# Point mutants of a minibinder against orotate phosphoribosyltransferase

Target, orotate phosphoribosyltransferase from Actinomycetota: MNTDKTLASQEYREDDREKLKGLLKEAIVFKETTLASGKKSHYYLDARLITLSSVGALLVSRVLLNMLQDYDVDAIGGMTMGADPIVSAVAVLGCLEDMSIDAFIVRKQAKEHGRQKQVEGPSIKGKKVVIVDDVVTSGGSLLQTVDAAQSAGAEVVLTTCLVDRQEGARDLLDKRDLKFEPVFTVKELL

Starting binder, 66 residues: GYSEEEIREFARELADEYHEENGPNYDPDEAEIDEAFMYYVAGEAPLFSNEELTRMDKLFYEFVKQ

Computed backbone of the complex, before any changes:
Amino acid sequence: MNTDKTLASQEYREDDREKLKGLLKEAIVFKETTLASGKKSHYYLDARLITLSSVGALLVSRVLLNMLQDYDVDAIGGMTMGADPIVSAVAVLGCLEDMSIDAFIVRKQAKEHGRQKQVEGPSIKGKKVVIVDDVVTSGGSLLQTVDAAQSAGAEVVLTTCLVDRQEGARDLLDKRDLKFEPVFTVKELL
Amino acid sequence: GYSEEEIREFARELADEYHEENGPNYDPDEAEIDEAFMYYVAGEAPLFSNEELTRMDKLFYEFVKQ
């Protein structure tokens, strides 16, 4: 395999996932707080400490490209601003790996002047897309992103995230018949 | 630690950001508000005590619901 070794090789990707896991674990801040709902929170995670870092962006893009090689995907997109560094890094590394995957960004809301698009970037009309976010809790934001991509004429073939906090997203996306494959669950990181 | 006035100002700034992102007619439930709070403060959580974060979340909820 040494003559065929690439960024996509199985050995390379298994090591990347473990390194990424380590970075995410180091970014967790343990705090014992009571949320406005009355629910207790035991930690906070700013995934942008990883996705906006040089090594972190590389590891994230490698892990995601390994996942995406099993899908027929034209583009990857997500809700601004958590997704922005992720989708850009994937597009760049994809180009280097001969995986032609464009990036797109979804704004939280479209402006009232009908010509402003909620989806930014190369057109996704008629394309197969993956929707990504950095940290997912209830899945509501991820679903809003899916709805925006579908309204722009795309077929959503996968939803994913770096960290699923396991706070309802699985059930929400399953009810919509959307495939959801997180890179990590928060249980793996705690 | 931060004073009550500083905690209130932090919470108000986060609520203003929430309103800019979601628009004036969106009416979130408690889970959505908690999700937004955790997302917004994640990078700054080390700066605050547990009690300060709890107080800030409560104020954030109040300001979002105004």
């Amino acid at each position: 395999m040494n003559t065929d070794k690439t960024l996509a090789s199985q050995e390379y990707r298994e090591d990347d996932r473990e390194k990424l896991k380590g970075l995410l674990k180091e970014a967790i801040v343990f705090k014992e707080t009571t949320l406005a709902s009355g629910k207790k929170s035991h930690y906070y995670l700013d995934a942008r400490l990883i996705t906006l870092s040089s090594v972190g962006a590389l590891l994230v893009s490698r892990v995601l490209l390994n996942m995406l090689q099993d899908y027929d995907v034209d583009a990857i997109g997500g809700m601004t601003m958590g997704a922005d560094p992720i989708v850009s890094a994937v597009a760049v590394l994809g180009c280097l790996e001969d995986m032609s995957i464009d990036a797109f960004i979804v704004r939280k809301q479209a402006k009232e002047h009908g010509r402003q698009k909620q989806v930014e970037g190369p057109s996704i009309k008629g394309k197969k897309v993956v929707i990504v976010d950095d940290v997912v809790t209830s899945g509501g934001s991820l679903l809003q992103t899916v709805d925006a991509a579908q309204s722009a004429g795309a077929e959503v073939v996968l939803t994913t995230c770096l960290v699923d906090r396991q706070e309802g997203a699985r059930d929400l996306l399953d009810k919509r018949d959307l495939k959801f494959e997180p890179v990590f669950t928060v249980k793996e990181l705690l | 630690g931060y004073s009550e006035e500083e905690i209130r100002e932090f919470a108000r700034e986060l609520a203003d950001e929430y309103h800019e992102e979601n628009g004036p007619n969106y009416d979130p439930d408690e889970a959505e508000i908690d999700e937004a709070f955790m997302y917004y403060v994640a990078g700054e959580a080390p700066l605050f005590s547990n009690e300060e974060l709890t107080r800030m979340d409560k104020l954030f909820y109040e300001f979002v619901k105004q």

The site comprised the target's strands and loops from Val29 to Asp46, with outlying residues including Asp134, Thr137, Ser138 and Arg165. The binder met it mainly through its second and third helices. All structures and binding outcomes here were computed, and none was measured. Each mutant was made from, and compared with, the best design so far, called the incumbent.

## 1. Tyrosine in place of Glu35

This mutation in the binder's second helix reduced predicted binding. Glu35 had hydrogen-bonded to the target's Thr137 and Ser138, whereas the mutant could not be docked with confidence. A bulky ring may suit these small hydroxyl side chains less well than a carboxylate.

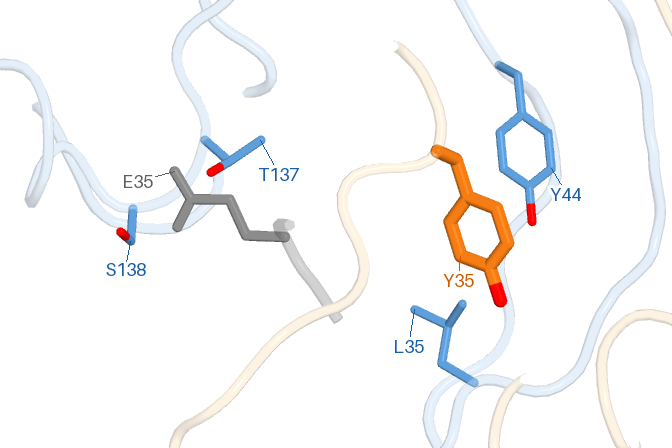
Tyrosine (orange) in place of Glu35 (gray), overlaid on the incumbent's pose, with the target's Leu35, Tyr44, Thr137 and Ser138 in blue. In every panel, a dashed line is a polar contact in that particular model; the discussion ignores those that don't recur across predictions.

## 2. Glutamate in place of Met38

Predicted binding was improved. Met38, in the second helix, had rested against the target's Leu35, Tyr44 and Arg165. Glutamate kept the Leu35 and Tyr44 packing, formed salt bridges with Lys39 and Arg165, and hydrogen-bonded to Ser41. These polar gains probably outweighed repulsion from the target's nearby Glu167.

Elsewhere, the binder's Tyr39 engaged the target's Asp134, while its Glu35 and Thr54 lost hydrogen bonds to the target's Thr137 and Thr34, respectively. This mutant became the incumbent.

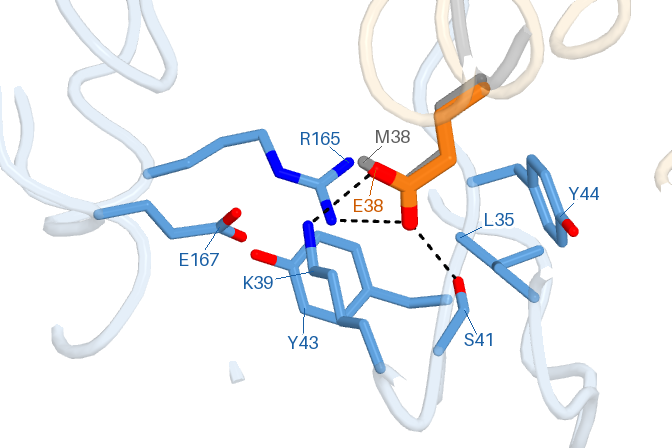
Glutamate in place of Met38, with the target's Leu35, Lys39, Ser41, Tyr44, Arg165 and Glu167.

## 3. Aspartate in place of Asn50

Predicted binding was essentially unchanged. Both side chains, in the third helix, lay against the target's Lys31 and Glu32 and hydrogen-bonded to the Glu32 backbone. The binder's Thr54 regained contact with the target's Thr34, without evident benefit. Asn50 was retained.

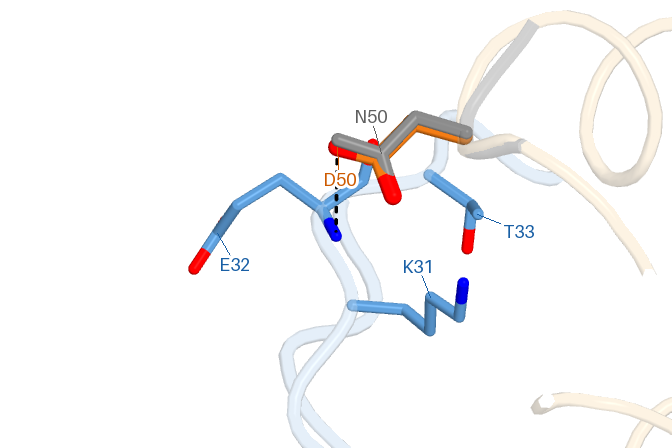
Aspartate in place of Asn50, beside the target's Lys31, Glu32 and Thr33.

## 4. Alanine in place of Pro46

The predicted effect was negative. Alanine touched the target's Val29 from the end of the second helix, as proline had. The binder's Tyr39 shifted its packing from the target's Asp134 to Arg48, but with other contacts gained, the changes offered no clear explanation.

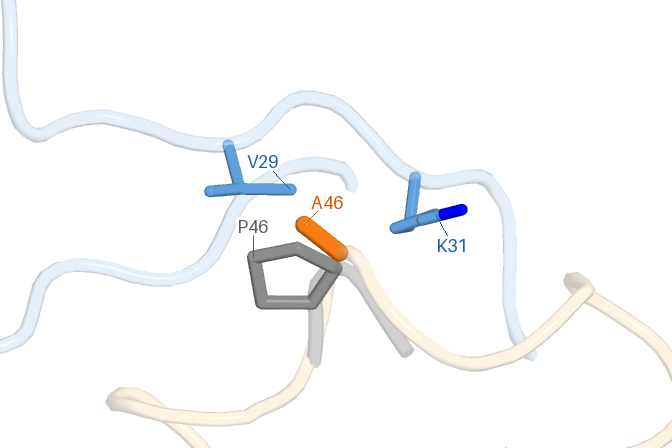
Alanine in place of Pro46, near the target's Val29 and Lys31.

## 5. Leucine in place of Tyr39

This mutation was predicted to diminish binding sharply, and no reliable complex emerged. From the second helix, Tyr39 had packed against and hydrogen-bonded to the target's Asp134. Leucine is shorter and has no hydroxyl, so lost reach, lost polarity or both may have been responsible.

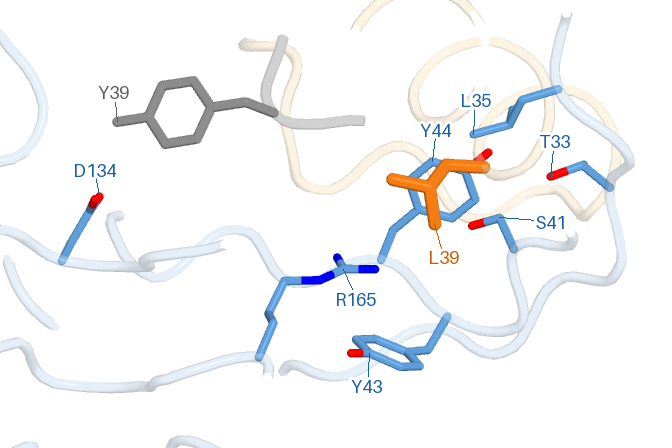
Leucine in place of Tyr39, overlaid on the incumbent's pose, with target residues including Tyr44, Asp134 and Arg165.

## 6. Tyrosine in place of Glu35, alongside Glu38

Predicted binding was greatly reduced. The incumbent's Glu35 had packed against the target's Thr137 and hydrogen-bonded to Ser138. With tyrosine, the binder's placement was again uncertain, consistent with a poor fit for the ring in either background.

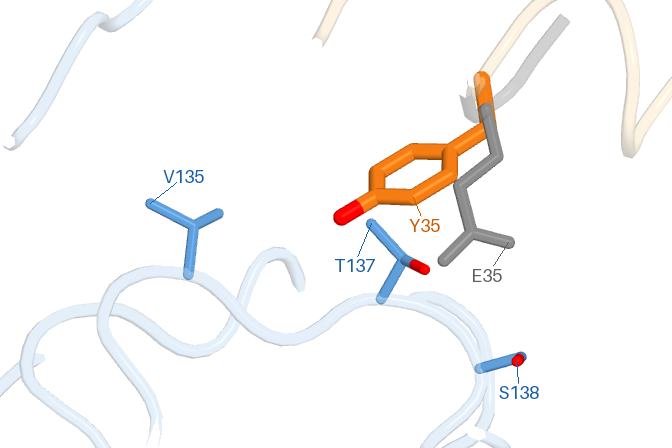
Tyrosine in place of Glu35, with the target's Val135, Thr137 and Ser138.

## 7. Serine in place of Asp57

Predicted binding was greatly improved. Like aspartate, serine in the third helix touched the target's Leu35 and hydrogen-bonded to the Ala36 backbone. The binder's Thr54 recovered its hold on the target's Thr34, while its Glu38 lost the salt bridge to Lys39.

These contacts alone did not explain so large a gain. Plausibly, a small neutral hydroxyl was less costly than a carboxylate to shield from water beside a nonpolar patch. This mutant became the incumbent.

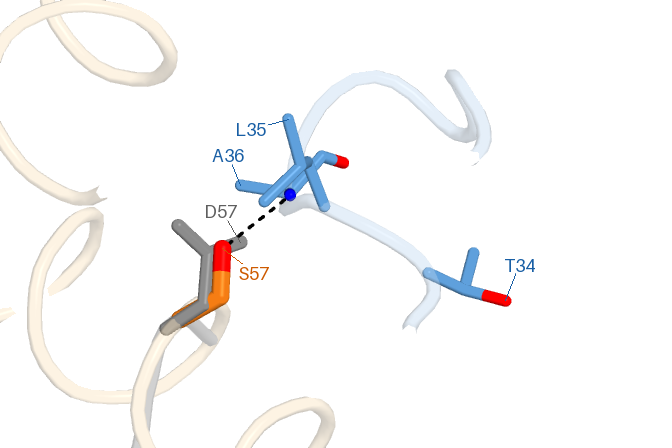
Serine in place of Asp57, against the target's Thr34, Leu35 and Ala36.

## 8. Lysine in place of Leu53

The predicted effect was strongly negative, and the mutant had no dependable pose. Leu53, in the third helix, had nestled among the target's Lys31, Thr33 and Tyr44. Lysine probably brought a charge into a spot suited to hydrophobic packing, and close to another positive side chain.

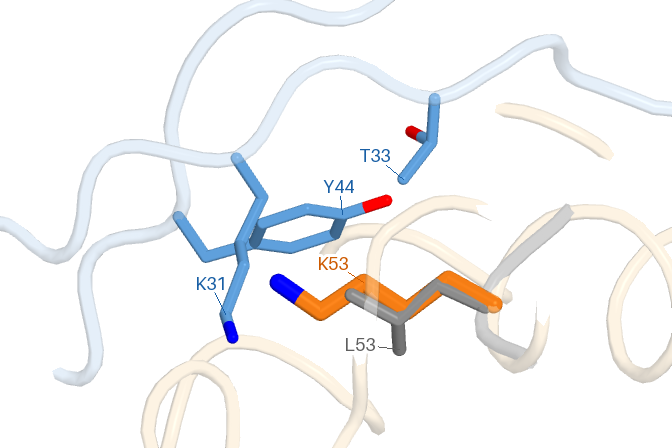
Lysine in place of Leu53, overlaid on the incumbent's pose, with the target's Lys31, Thr33 and Tyr44.

## 9. Aspartate in place of Thr54

This third-helix mutation left predicted binding about the same. Aspartate preserved threonine's packing and backbone hydrogen bond with the target's Thr34 and also touched Thr33, while the binder's Leu53 slipped off the target's Tyr44. Either small polar residue seemed adequate, and Thr54 stayed.

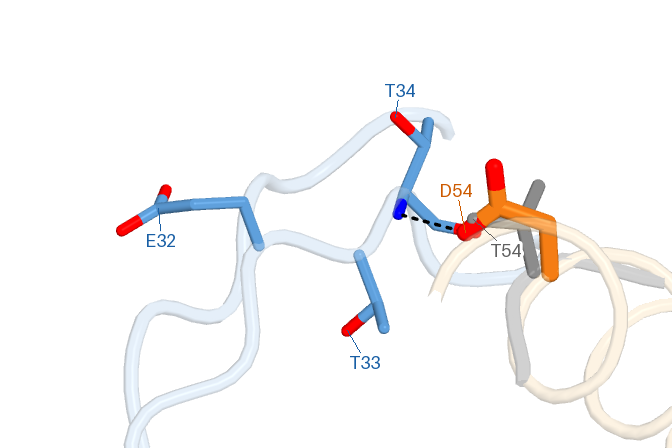
Aspartate in place of Thr54, beside the target's Glu32, Thr33 and Thr34.

## 10. Aspartate in place of Glu38

Predicted binding was much reduced. Aspartate still contacted the target's Leu35, Ser41 and Tyr44, even adding a hydrogen bond to Tyr44, but the salt bridge to Arg165 disappeared. The binder's Tyr39, Ala42 and Leu53 also lost contacts. Being one methylene shorter, aspartate apparently could not carry its charge to the arginine.

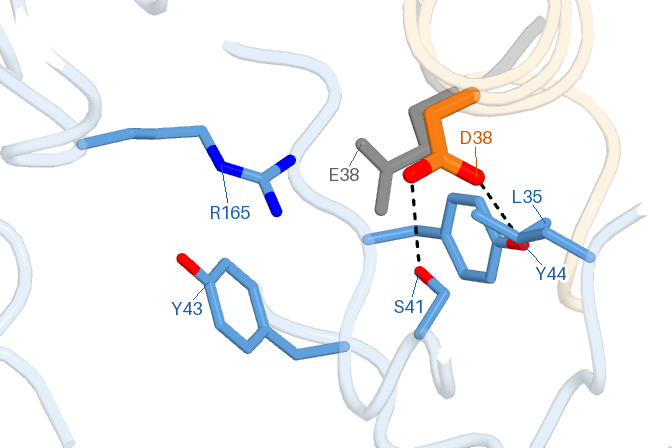
Aspartate in place of Glu38, with the target's Leu35, Ser41, Tyr43, Tyr44 and Arg165.

## 11. Valine in place of Glu30

This mutation was predicted to boost binding. Glu30, early in the second helix, had leaned on the target's Ser37 without forming a polar bond. Valine covered both Ser37 and Ala36, suggesting that a compact nonpolar group better suited this loop. The mutant became the incumbent.

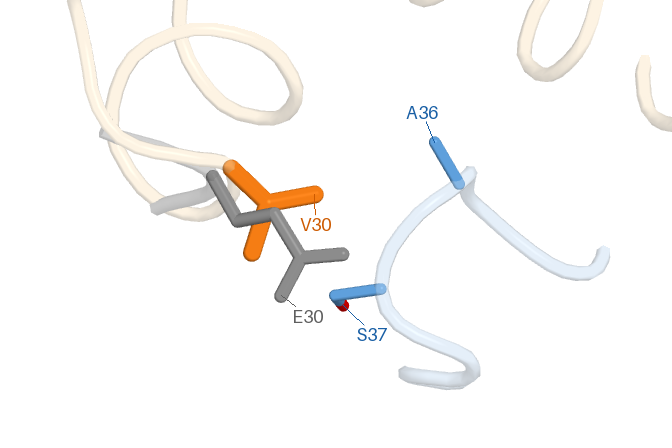
Valine in place of Glu30, against the target's Ala36 and Ser37.

## 12. Glutamate in place of Leu53

Predicted binding was greatly reduced. Where leucine had only packed, glutamate formed a salt bridge with the target's Lys31 and hydrogen bonds to Thr33 and Tyr44. Since both charges fared badly here, the new bonds probably could not repay the cost of burying a charge and losing leucine's hydrophobic surface.

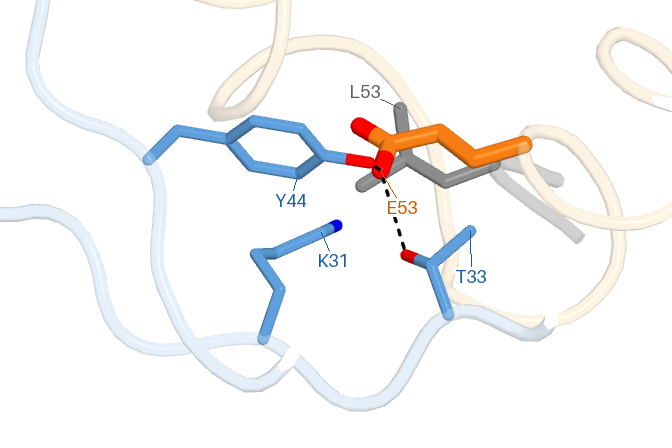
Glutamate in place of Leu53, among the target's Lys31, Thr33 and Tyr44.

## 13. Leucine in place of Ala45

The predicted effect was large and negative. Ala45, in the second helix, had touched the target's Tyr44, and leucine also reached Val29 and Lys31. However, the binder's Pro46 and Leu53 lost contact with the target's Val29 and Tyr44, respectively. The larger side chain seemed to crowd out its neighbors.

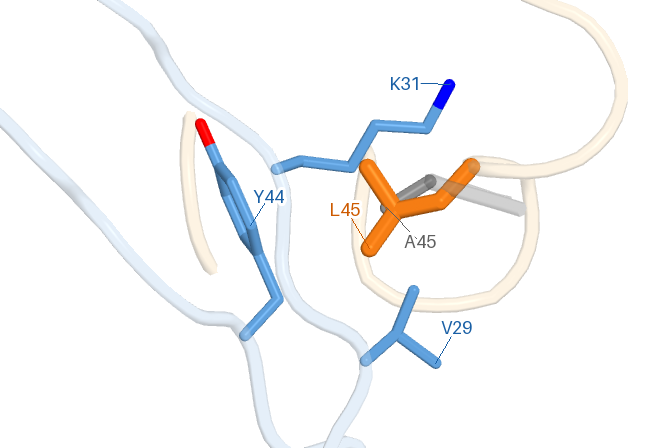
Leucine in place of Ala45, with the target's Val29, Lys31 and Tyr44.

## 14. Aspartate in place of Asn50, alongside Val30 and Ser57

Predicted binding was again unchanged. Aspartate maintained asparagine's packing and backbone hydrogen bond with the target's Glu32, and added a contact with Lys31. Charge appeared to matter little here, and Asn50 remained.

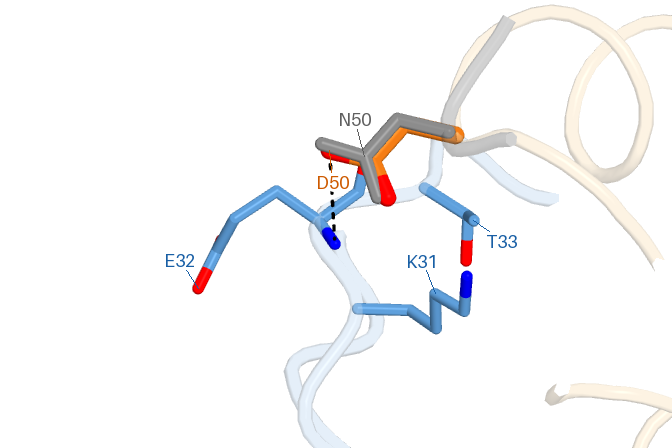
Aspartate in place of Asn50, with the target's Lys31, Glu32 and Thr33.

## 15. Alanine in place of Pro46, alongside Val30 and Ser57

The predicted effect was neutral. Both residues touched the target's Val29, and no other contacts changed. The earlier penalty may therefore have depended on the surrounding sequence. Pro46 was kept.

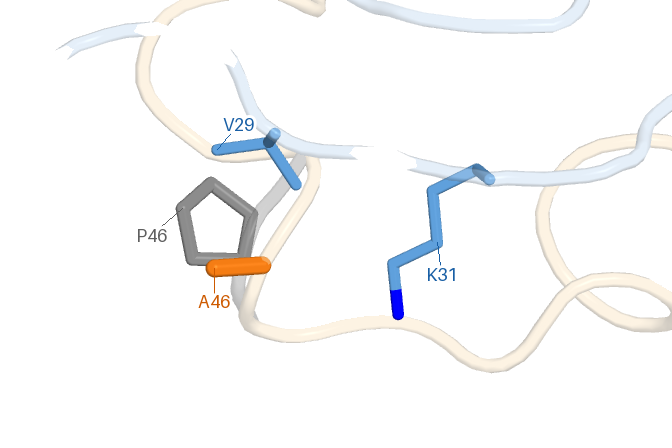
Alanine in place of Pro46, beside the target's Val29 and Lys31.

## Final design

The best design was mutant 11, carrying Val30, Glu38 and Ser57. Its interface was modelled with confidence, and its predicted binding was greatly improved over the start.

Final binder: GYSEEEIREFARELADEYHEENGPNYDPDVAEIDEAFEYYVAGEAPLFSNEELTRMSKLFYEFVKQ

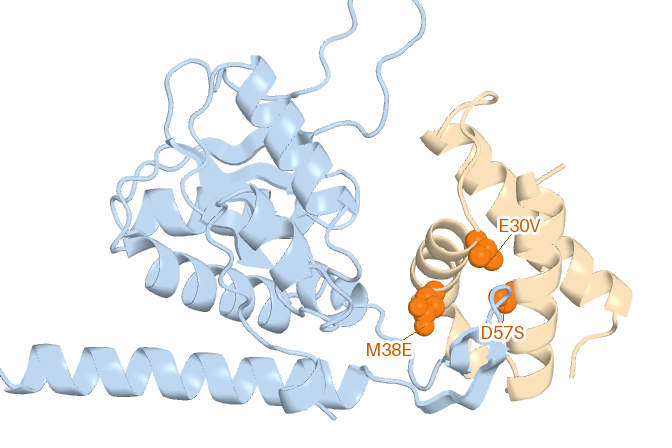
The final complex, with the target in pale blue, the binder in pale orange and the mutated side chains as orange spheres.

## What the predictions favored

Around the target's Lys31, Thr33 and Tyr44, the predictions favored hydrophobic leucine at binder position 53, with a small alanine nearby at 45. At the target's Leu35–Ser37 segment, they favored shedding charge in exchange for valine at binder position 30 and serine at 57. The binder's Asp34 also hydrogen-bonded there, but was never varied.

On the polar side, the preferred binder residues were glutamate at 38, long enough to reach the target's Arg165; tyrosine at 39, against Asp134; and glutamate at 35, beside Thr137 and Ser138. Binder positions 50 and 54 accepted small polar residues, neutral or acidic, along the target's backbone, and proline was the safer choice at 46.

The changes to avoid in the binder were either charge at 53, added bulk at 45, tyrosine at 35, a shorter acid at 38 and leucine at 39. Extra contacts did not improve predicted binding where they appeared to bury a charge or displace neighboring packing.